Nanobody variants against a CARDB domain-containing protein

Target, a CARDB domain-containing protein: MPRTNIATTQATRSGTVLPAATAGDVTNGNSTANDGRVVLIVRNTGASSRTITFQTNVSVDGLTAPVRSETIPAGETQVFGPFSPNDYGTVLAYNVDNAELTVQALRV

Starting nanobody, numbered sequentially along the chain: QLQLQESGPGLVKPSETLSLTCTVSGGSISSAHYFWGWIRQPPGKGLEWIGHIDHFGFAVYNPSLENRVTISVDTSKNQFSLKLSSVTAADTAVYYCARFEGRRDSGLLFDYRGQGTLVTVSS

A model of the two together, with the target as the first chain:
């Protein structure tokens, strides 16, 4: 099943309307187009700590590439990135453990 | 049945702009599950990724081409396009449009592509 895309919005000096946050897709995972100047705004709308996991493109001796996991406390909004395409690919792939994590993507 | 069809001139003069359109039928380019993009195969060489665009019009390009390439969408026509400026003979290739997706159990894949169209850069 394909991941659900979070579209990337370009930041501008005149200001850009931030699109509505999208609940993370626990079942299929999420993806975002990535040119190395993209950051993710991730908000935990729930009452428990939640985890976002970023996939990497790095393979070592045919083994599964490492992942980067980050825990977000209840009620917090954290900003992640930028993400090097060499390490994370031109489609950034990430998984949330709960749909209470909402995501917006910006190119800076 | 999803189908992708390339269209555009097969011959382009050096220094001019290569321009191709991909028409999508049997599916919508506005889907939040797919990226739309271009790949090419120069004669006797492997496939080269050119770039892809998300459902809201944000594009990511191969760094080797990014100064010369533009990918755009036209949702009203269910089409997306490629422009590659300042072409040389090195840009002679079979050009394919394609649908790209991320999968939870694997990386970026393309699951549909057009038949391909040969573009020759020649005086």
């Amino acid at each position: 099943m394909p991941r659900t895309n979070i579209a990337t919005t370009q930041a501008t000096r005149s200001g850009t309307v931030l699109p509505a946050a999208t609940a993370g897709d626990v079942t299929n995972g999420n993806s975002t187009a990535n040119d190395g100047r993209v950051v993710l705004i991730v908000r935990n709308t729930g009452a428990s700590s939640r985890t976002i996991t970023f996939q990497t493109n790095v393979s070592v001796d045919g083994l599964t590439a490492p992942v980067r996991s980050e825990t977000i406390p209840a009620g917090e909004t954290q900003v992640f990135g930028p993400f090097s395409p060499n390490d994370y690919g031109t489609v950034l792939a990430y998984n949330v453990d709960n749909a209470e994590l909402t995501v917006q993507a910006l190119r800076v | 049945q999803l189908q992708l069809q390339e269209s555009g001139p097969g011959l382009v003069k050096p220094s001019e702009t290569l321009s191709l359109t991909c028409t999508v039928s049997g599916g919508s380019i506005s889907s939040a599950h797919y990226f739309w993009g271009w790949i090419r195969q120069p004669p006797g060489k492997g496939l080269e990724w050119i770039g892809h665009i998300d459902h809201f019009g944000f594009a990511v390009y191969n760094p080797s081409l990014e100064n010369r390439v533009t990918i755009s969408v036209d949702t009203s026509k269910n089409q997306f396009s490629l422009k590659l400026s300042s072409v040389t003979a090195a840009d002679t290739a079979v050009y394919y449009c394609a649908r790209f997706e991320g999968r939870r159990d694997s990386g970026l894949l393309f699951d549909y592509r057009g038949q391909g169209t040969l573009v020759t850069v020649s005086s």

All structures and outcomes here are computed rather than measured, so real binding may differ.

Q: What does Phe58→Tyr in the binder's CDR2 do?

A: Predicted affinity falls sharply. Phe58 rests against the target's Thr8, Ala33, Val38 and Arg107, whereas the tyrosine variant cannot be placed reliably. Tyrosine adds only a hydroxyl, which suggests that this partly nonpolar site lacks room or a partner for it. The starting sequence remains the working design.

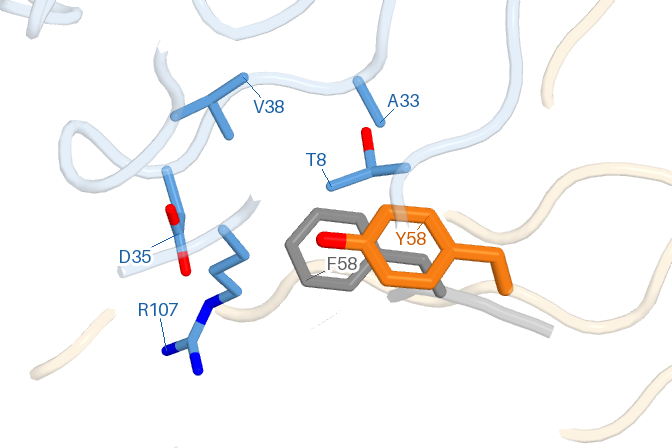
Phe58→Tyr, with the old side chain gray, the new one orange, and target Thr8, Ala33, Asp35, Val38 and Arg107 blue. These views use one predicted model apiece and draw its polar contacts as dashes; some don't hold up in repeat predictions, and the text doesn't count them.

Q: How does the binder fare with Arg103→Gln in CDR3?

A: It ranks far worse. Arg103 hydrogen-bonds through its backbone to the target's Arg3, and with glutamine no dependable complex emerges. Glutamine has the same backbone, so that contact does not explain the result, though the lost positive charge may matter.

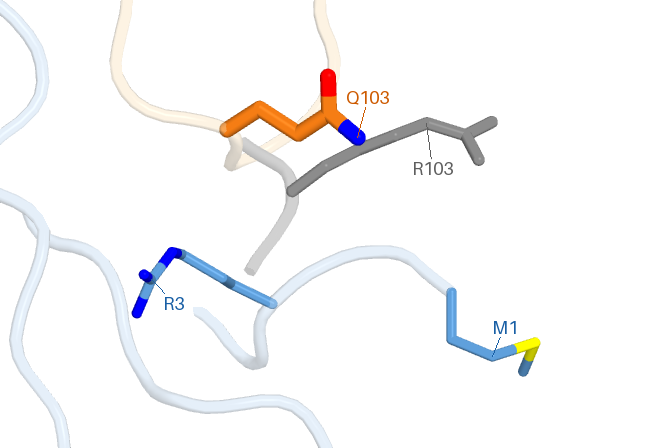
Arg103→Gln overlaid on the earlier pose, near target Met1 and Arg3.

Q: What follows from Tyr34→Thr in the binder's CDR1?

A: The variant is predicted to bind much worse. Tyr34 lies against the target's Pro2 and makes a backbone hydrogen bond to its Asn5, but threonine leaves the binder's position uncertain. Aromatic rings stack well on proline, and a short side chain probably cannot replace that surface.

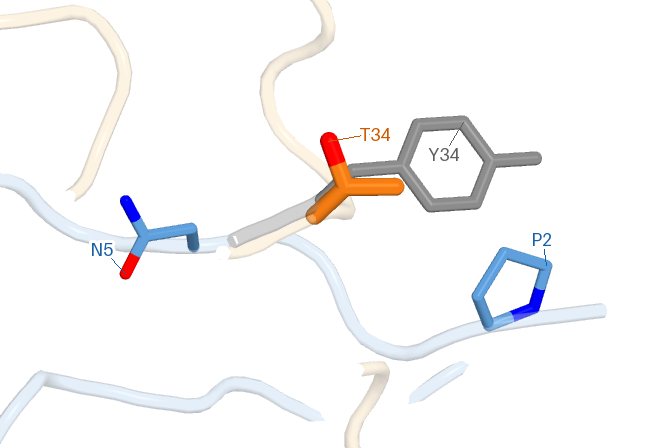
Tyr34→Thr beside target Pro2 and Asn5.

Q: What is the effect of His33→Glu, next door in the binder?

A: The modelled interface deteriorates severely. His33 touches the target's Pro2 and Thr4 and hydrogen-bonds to the backbone of its Arg3. Glutamate gives no trustworthy arrangement, perhaps because a carboxylate offers neither a flat ring nor a hydrogen-bond donor.

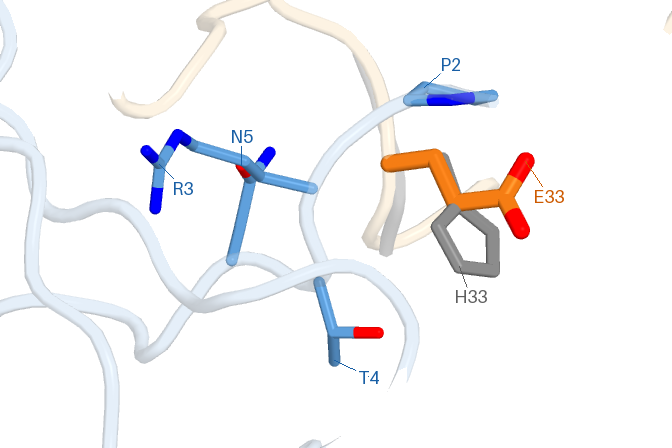
His33→Glu overlaid on the earlier pose, with target Pro2, Arg3, Thr4 and Asn5.

Q: How does Val60→Ser in the binder's CDR2 compare with the working design?

A: It underperforms badly in silico. Val60 nestles among the target's Ala33, Asn34, Asp35 and Thr90, while the serine variant has no clear placement. Being smaller and more polar, serine likely fills this space poorly.

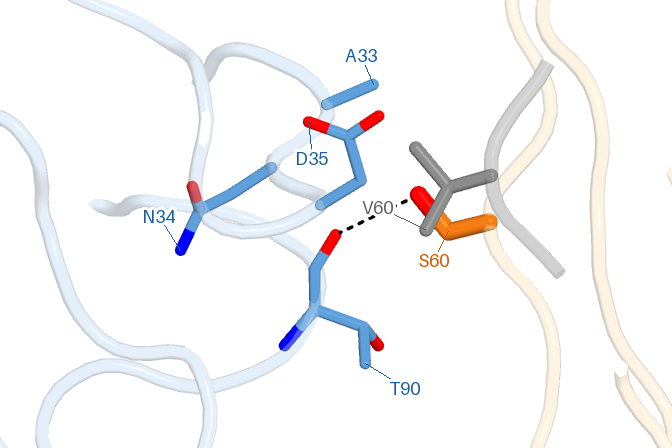
Val60→Ser among target Ala33, Asn34, Asp35 and Thr90.

Q: What happens with Arg103→Lys in the binder's CDR3?

A: Predicted affinity is about unchanged. Lysine keeps the backbone hydrogen bond to the target's Arg3, although the binder's Gly102 loses its own bond to that residue. Since lysine is tolerated and glutamine is not, a long, positively charged side chain seems to suit the position. The working design keeps arginine.

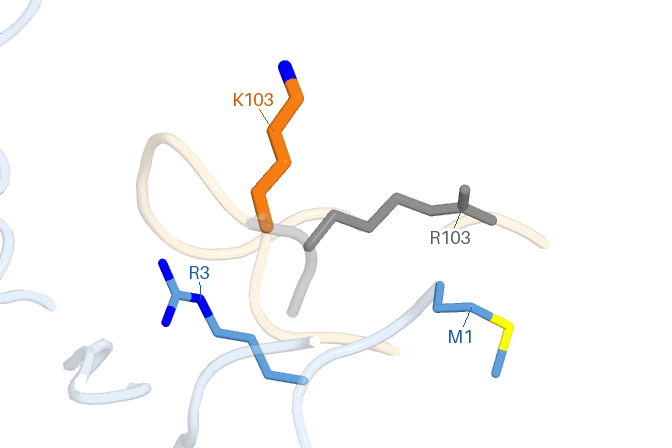
Arg103→Lys near target Met1 and Arg3.

Q: Where does His55→Arg in the binder's CDR2 rank?

A: It ranks about level with the working design. His55 leans on the target's Asn5 and Ala7, and arginine trades that packing for a hydrogen bond to Asn5. Elsewhere, binder Phe35 gains contact with target Thr32, and binder Gly102 loses its backbone bond to target Arg3. The gains and losses may cancel, and the swap is not kept.

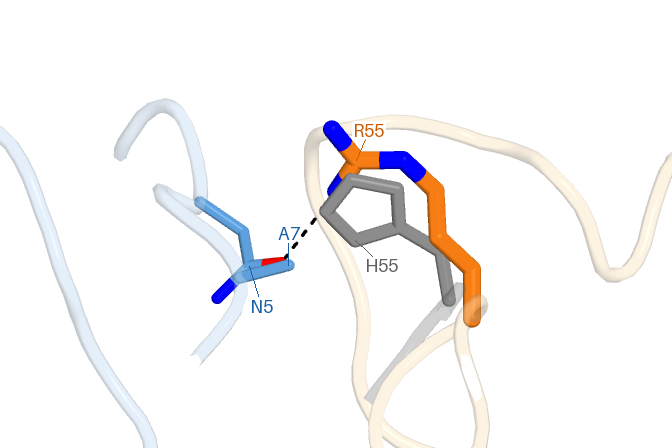
His55→Arg beside target Asn5 and Ala7.

Q: What does Leu108→His in the binder's CDR3 bring?

A: It brings a steep fall in predicted affinity. Leu108 makes a hydrophobic contact with the target's Val91, and the histidine variant finds no convincing fit. A polar ring is probably a poor partner for valine's methyl groups.

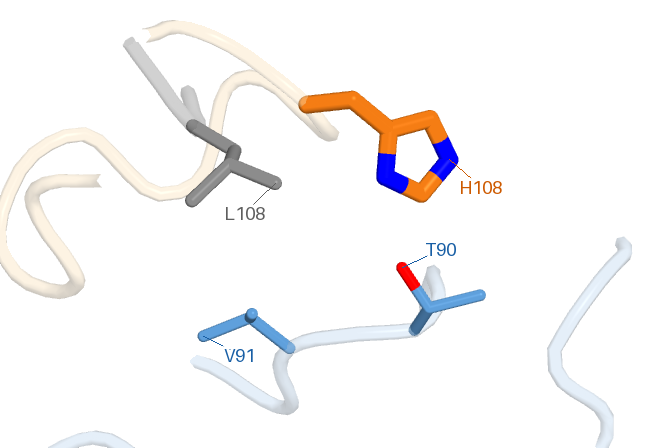
Leu108→His overlaid on the earlier pose, by target Thr90 and Val91.

Q: How does the binder respond to Ala32→Asp in CDR1?

A: It is predicted to bind far worse. Ala32 uses its backbone to hydrogen-bond with the target's Asn5, including that residue's main chain. With aspartate the complex is poorly defined. Backbone contacts alone do not explain this, but a larger, charged group may be hard to accommodate where the chains run so close.

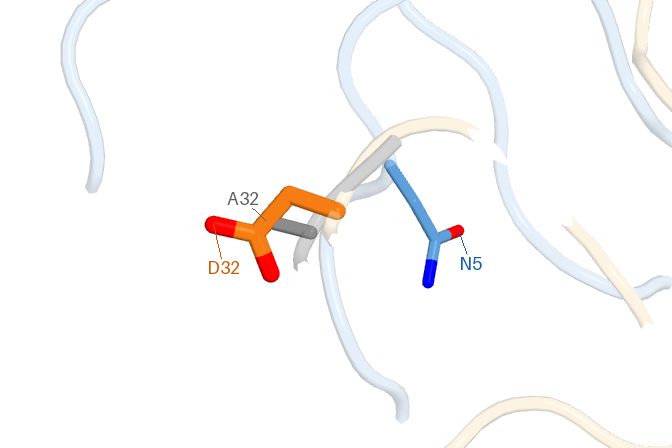
Ala32→Asp next to target Asn5.

Q: What comes of Val60→Gln in the binder's CDR2?

A: This variant ranks much worse. Valine's fit against the target's Ala33, Asn34, Asp35 and Thr90 gives way to an unreliable placement. Both a smaller and a longer polar residue fare badly, hinting that the site prefers something compact and nonpolar.

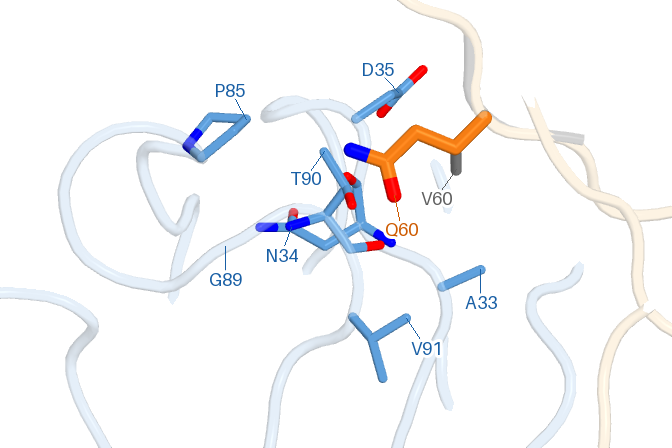
Val60→Gln overlaid on the earlier pose, with target residues including Ala33, Asn34, Asp35 and Thr90.

Q: And Val60→Pro at the same binder position?

A: The modelled interface deteriorates drastically. No credible arrangement replaces valine's contacts with the target's Ala33, Asn34, Asp35 and Thr90. Proline is compact and nonpolar, so those traits are apparently not enough. Its ring restricts the backbone and removes the amide hydrogen, which may distort this stretch of CDR2.

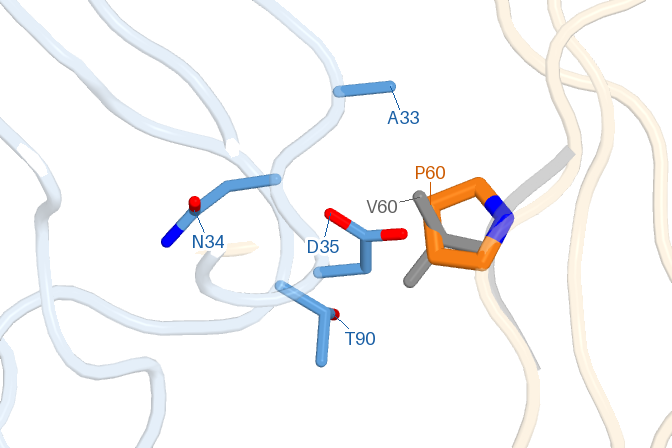
Val60→Pro among target Ala33, Asn34, Asp35 and Thr90.

Q: How does Tyr34→Ile in the binder's CDR1 perform?

A: It underperforms in silico by a wide margin. Where tyrosine meets the target's Pro2 and Asn5, isoleucine yields no settled binding geometry. Together with the threonine variant, this suggests that the position needs an aromatic ring or tolerates branching near the backbone poorly.

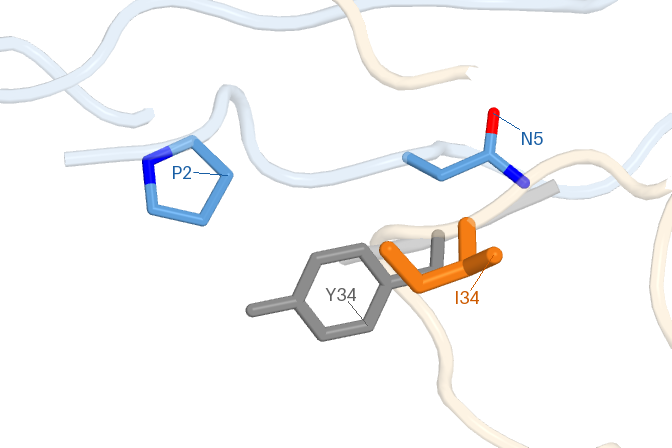
Tyr34→Ile beside target Pro2 and Asn5.

Q: What happens with Leu108→Phe in the binder's CDR3?

A: Predicted affinity rises. Phenylalanine retains leucine's contact with the target's Val91, and the binder's Arg103 now also touches target Pro2. A broad nonpolar ring plausibly covers the valine better, without the polarity that histidine brings. Phe108 joins the working design.

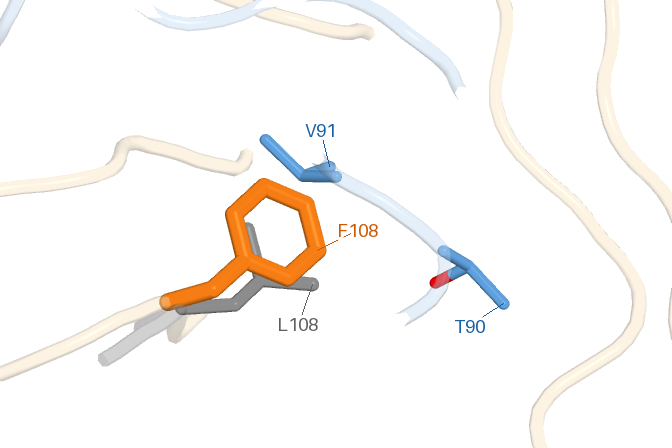
Leu108→Phe by target Thr90 and Val91.

Q: With Phe108 in place, what does Val60→Gln do to the binder?

A: It again ranks far worse. Valine still sits against the target's Ala33, Asn34, Asp35 and Thr90, and glutamine again leaves the complex in doubt. The change in CDR3 does not appear to relax the demands on CDR2.

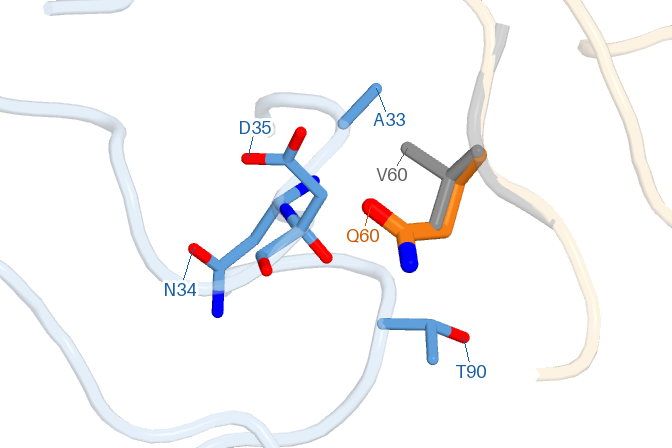
Val60→Gln overlaid on the earlier pose, among target Ala33, Asn34, Asp35 and Thr90.

Q: How does Phe58→Asn in the binder's CDR2 turn out?

A: The variant is predicted to bind much worse. The phenyl ring spans the target's Thr8, Ala33, Val38 and Arg107, and with asparagine the binder has no reliable position. A short polar amide presumably cannot cover that patch.

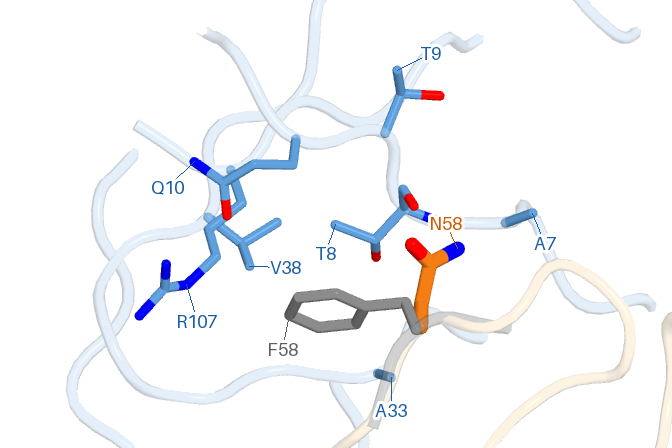
Phe58→Asn overlaid on the earlier pose, with target residues including Thr8, Ala33, Val38 and Arg107.

Q: What is the effect of Phe108→Gly in the binder's CDR3?

A: Predicted affinity falls steeply. The swap removes the side chain that meets the target's Val91, and no well-defined complex remains. Glycine may also loosen the loop, but the results for leucine, histidine and phenylalanine likewise point to a need for nonpolar bulk.

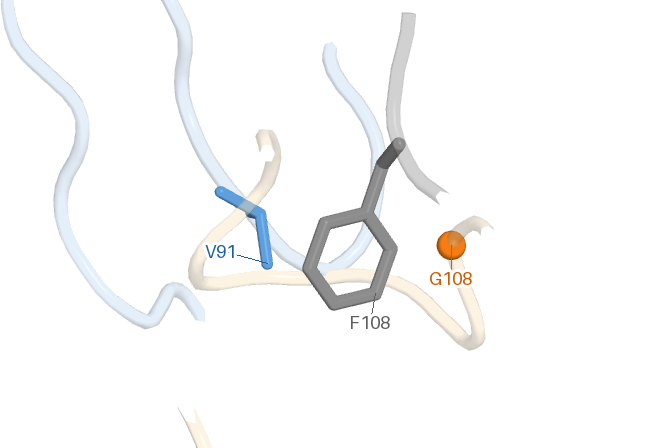
Phe108→Gly overlaid on the earlier pose, next to target Val91.

Q: Where does Phe58→His in the binder's CDR2 rank?

A: It ranks far below the working design. Phenylalanine's seat on the target's Thr8, Ala33, Val38 and Arg107 has no dependable counterpart with histidine. Tyrosine, asparagine and histidine all add polarity, so the site seems to want a purely hydrocarbon side chain, with a ring alone being insufficient.

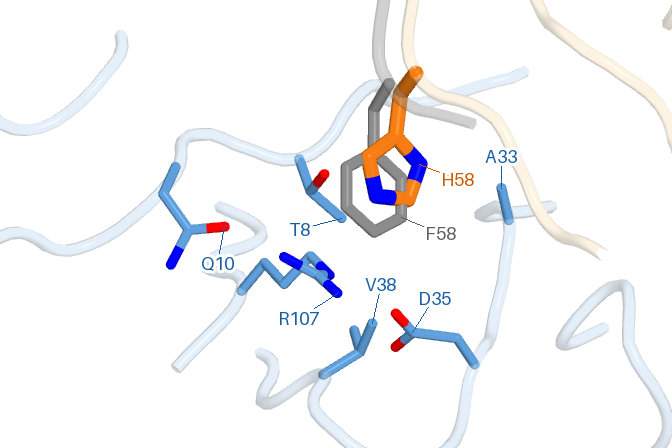
Phe58→His with target residues including Thr8, Ala33, Val38 and Arg107.

Q: What follows from Phe56→Asn, also in the binder's CDR2?

A: The variant outperforms the working design in silico. Asparagine touches the target's Ala7 as phenylalanine does, while the binder's Arg104 stops packing against target Asn95. These contacts do not account for the gain. Possibly a small polar residue suits a spot where a large ring has only an alanine to lean on. Asn56 is carried forward.

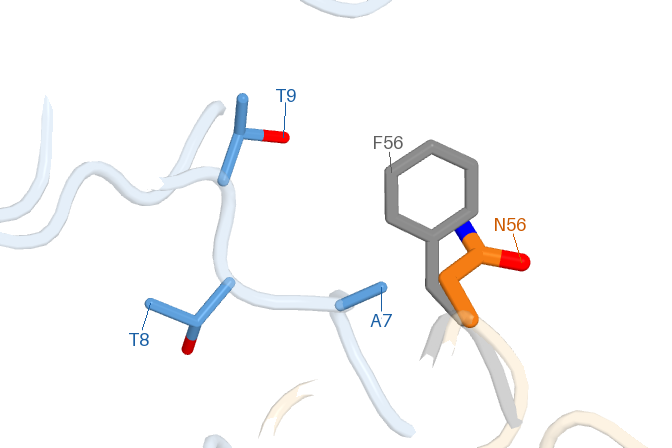
Phe56→Asn near target Ala7, Thr8 and Thr9.

Q: How does the binder fare with Gly102→Met in CDR3?

A: The modelled interface improves. Glycine offers only a main-chain hydrogen bond with the target's Arg3. Methionine preserves it and adds packing against the target's Arg3, Ser31, Val91 and Ala93. Its flexible, nonpolar side chain likely fills vacant space over the target's strands, and the swap is kept.

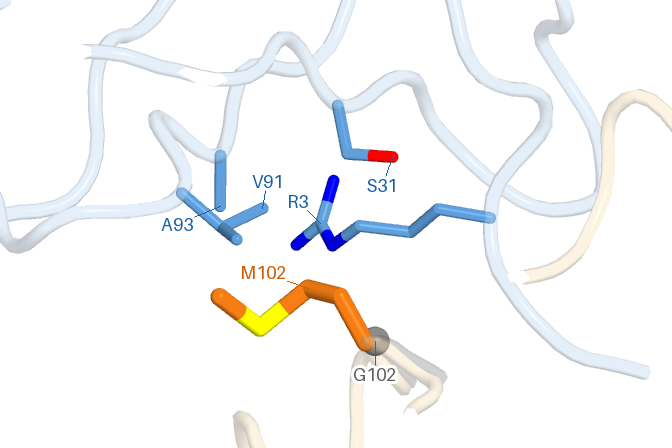
Gly102→Met among target Arg3, Ser31, Val91 and Ala93.

The best design overall combines Leu108→Phe, Phe56→Asn and Gly102→Met. It ranks far better than the start, and its interface is predicted with confidence.

Its sequence: QLQLQESGPGLVKPSETLSLTCTVSGGSISSAHYFWGWIRQPPGKGLEWIGHIDHNGFAVYNPSLENRVTISVDTSKNQFSLKLSSVTAADTAVYYCARFEMRRDSGFLFDYRGQGTLVTVSS

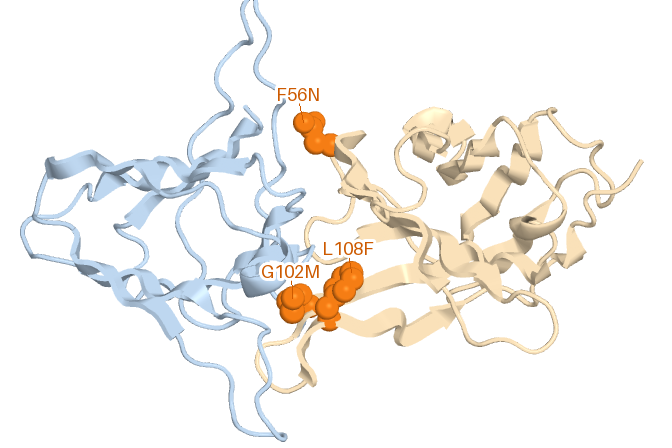
The whole final complex, with the target pale blue, the binder pale orange and side chains that differ from the start as orange spheres.

Against this target, the predictions favor a binder that covers the strand surface with nonpolar side chains. Binder Phe58 lies over target Ala33 and Val38, binder Val60 fits by target Ala33 and Thr90, and binder Met102 and Phe108 both reach target Val91. Along the target's N-terminal loop, they favor the rings of binder His33 and Tyr34 against target Pro2, with backbone pairing from binder Ala32 to target Asn5 and from binder Met102 to target Arg3.

There is more latitude at binder position 55, which takes histidine or arginine, and at 56, where asparagine ranks above phenylalanine. Position 103 appears to need a positive residue. The binder changes the predictions disfavor are added polarity at 58, 60 or 108, proline at 60, glycine at 108, acidic residues at 32 or 33, and threonine or isoleucine in place of the ring at 34.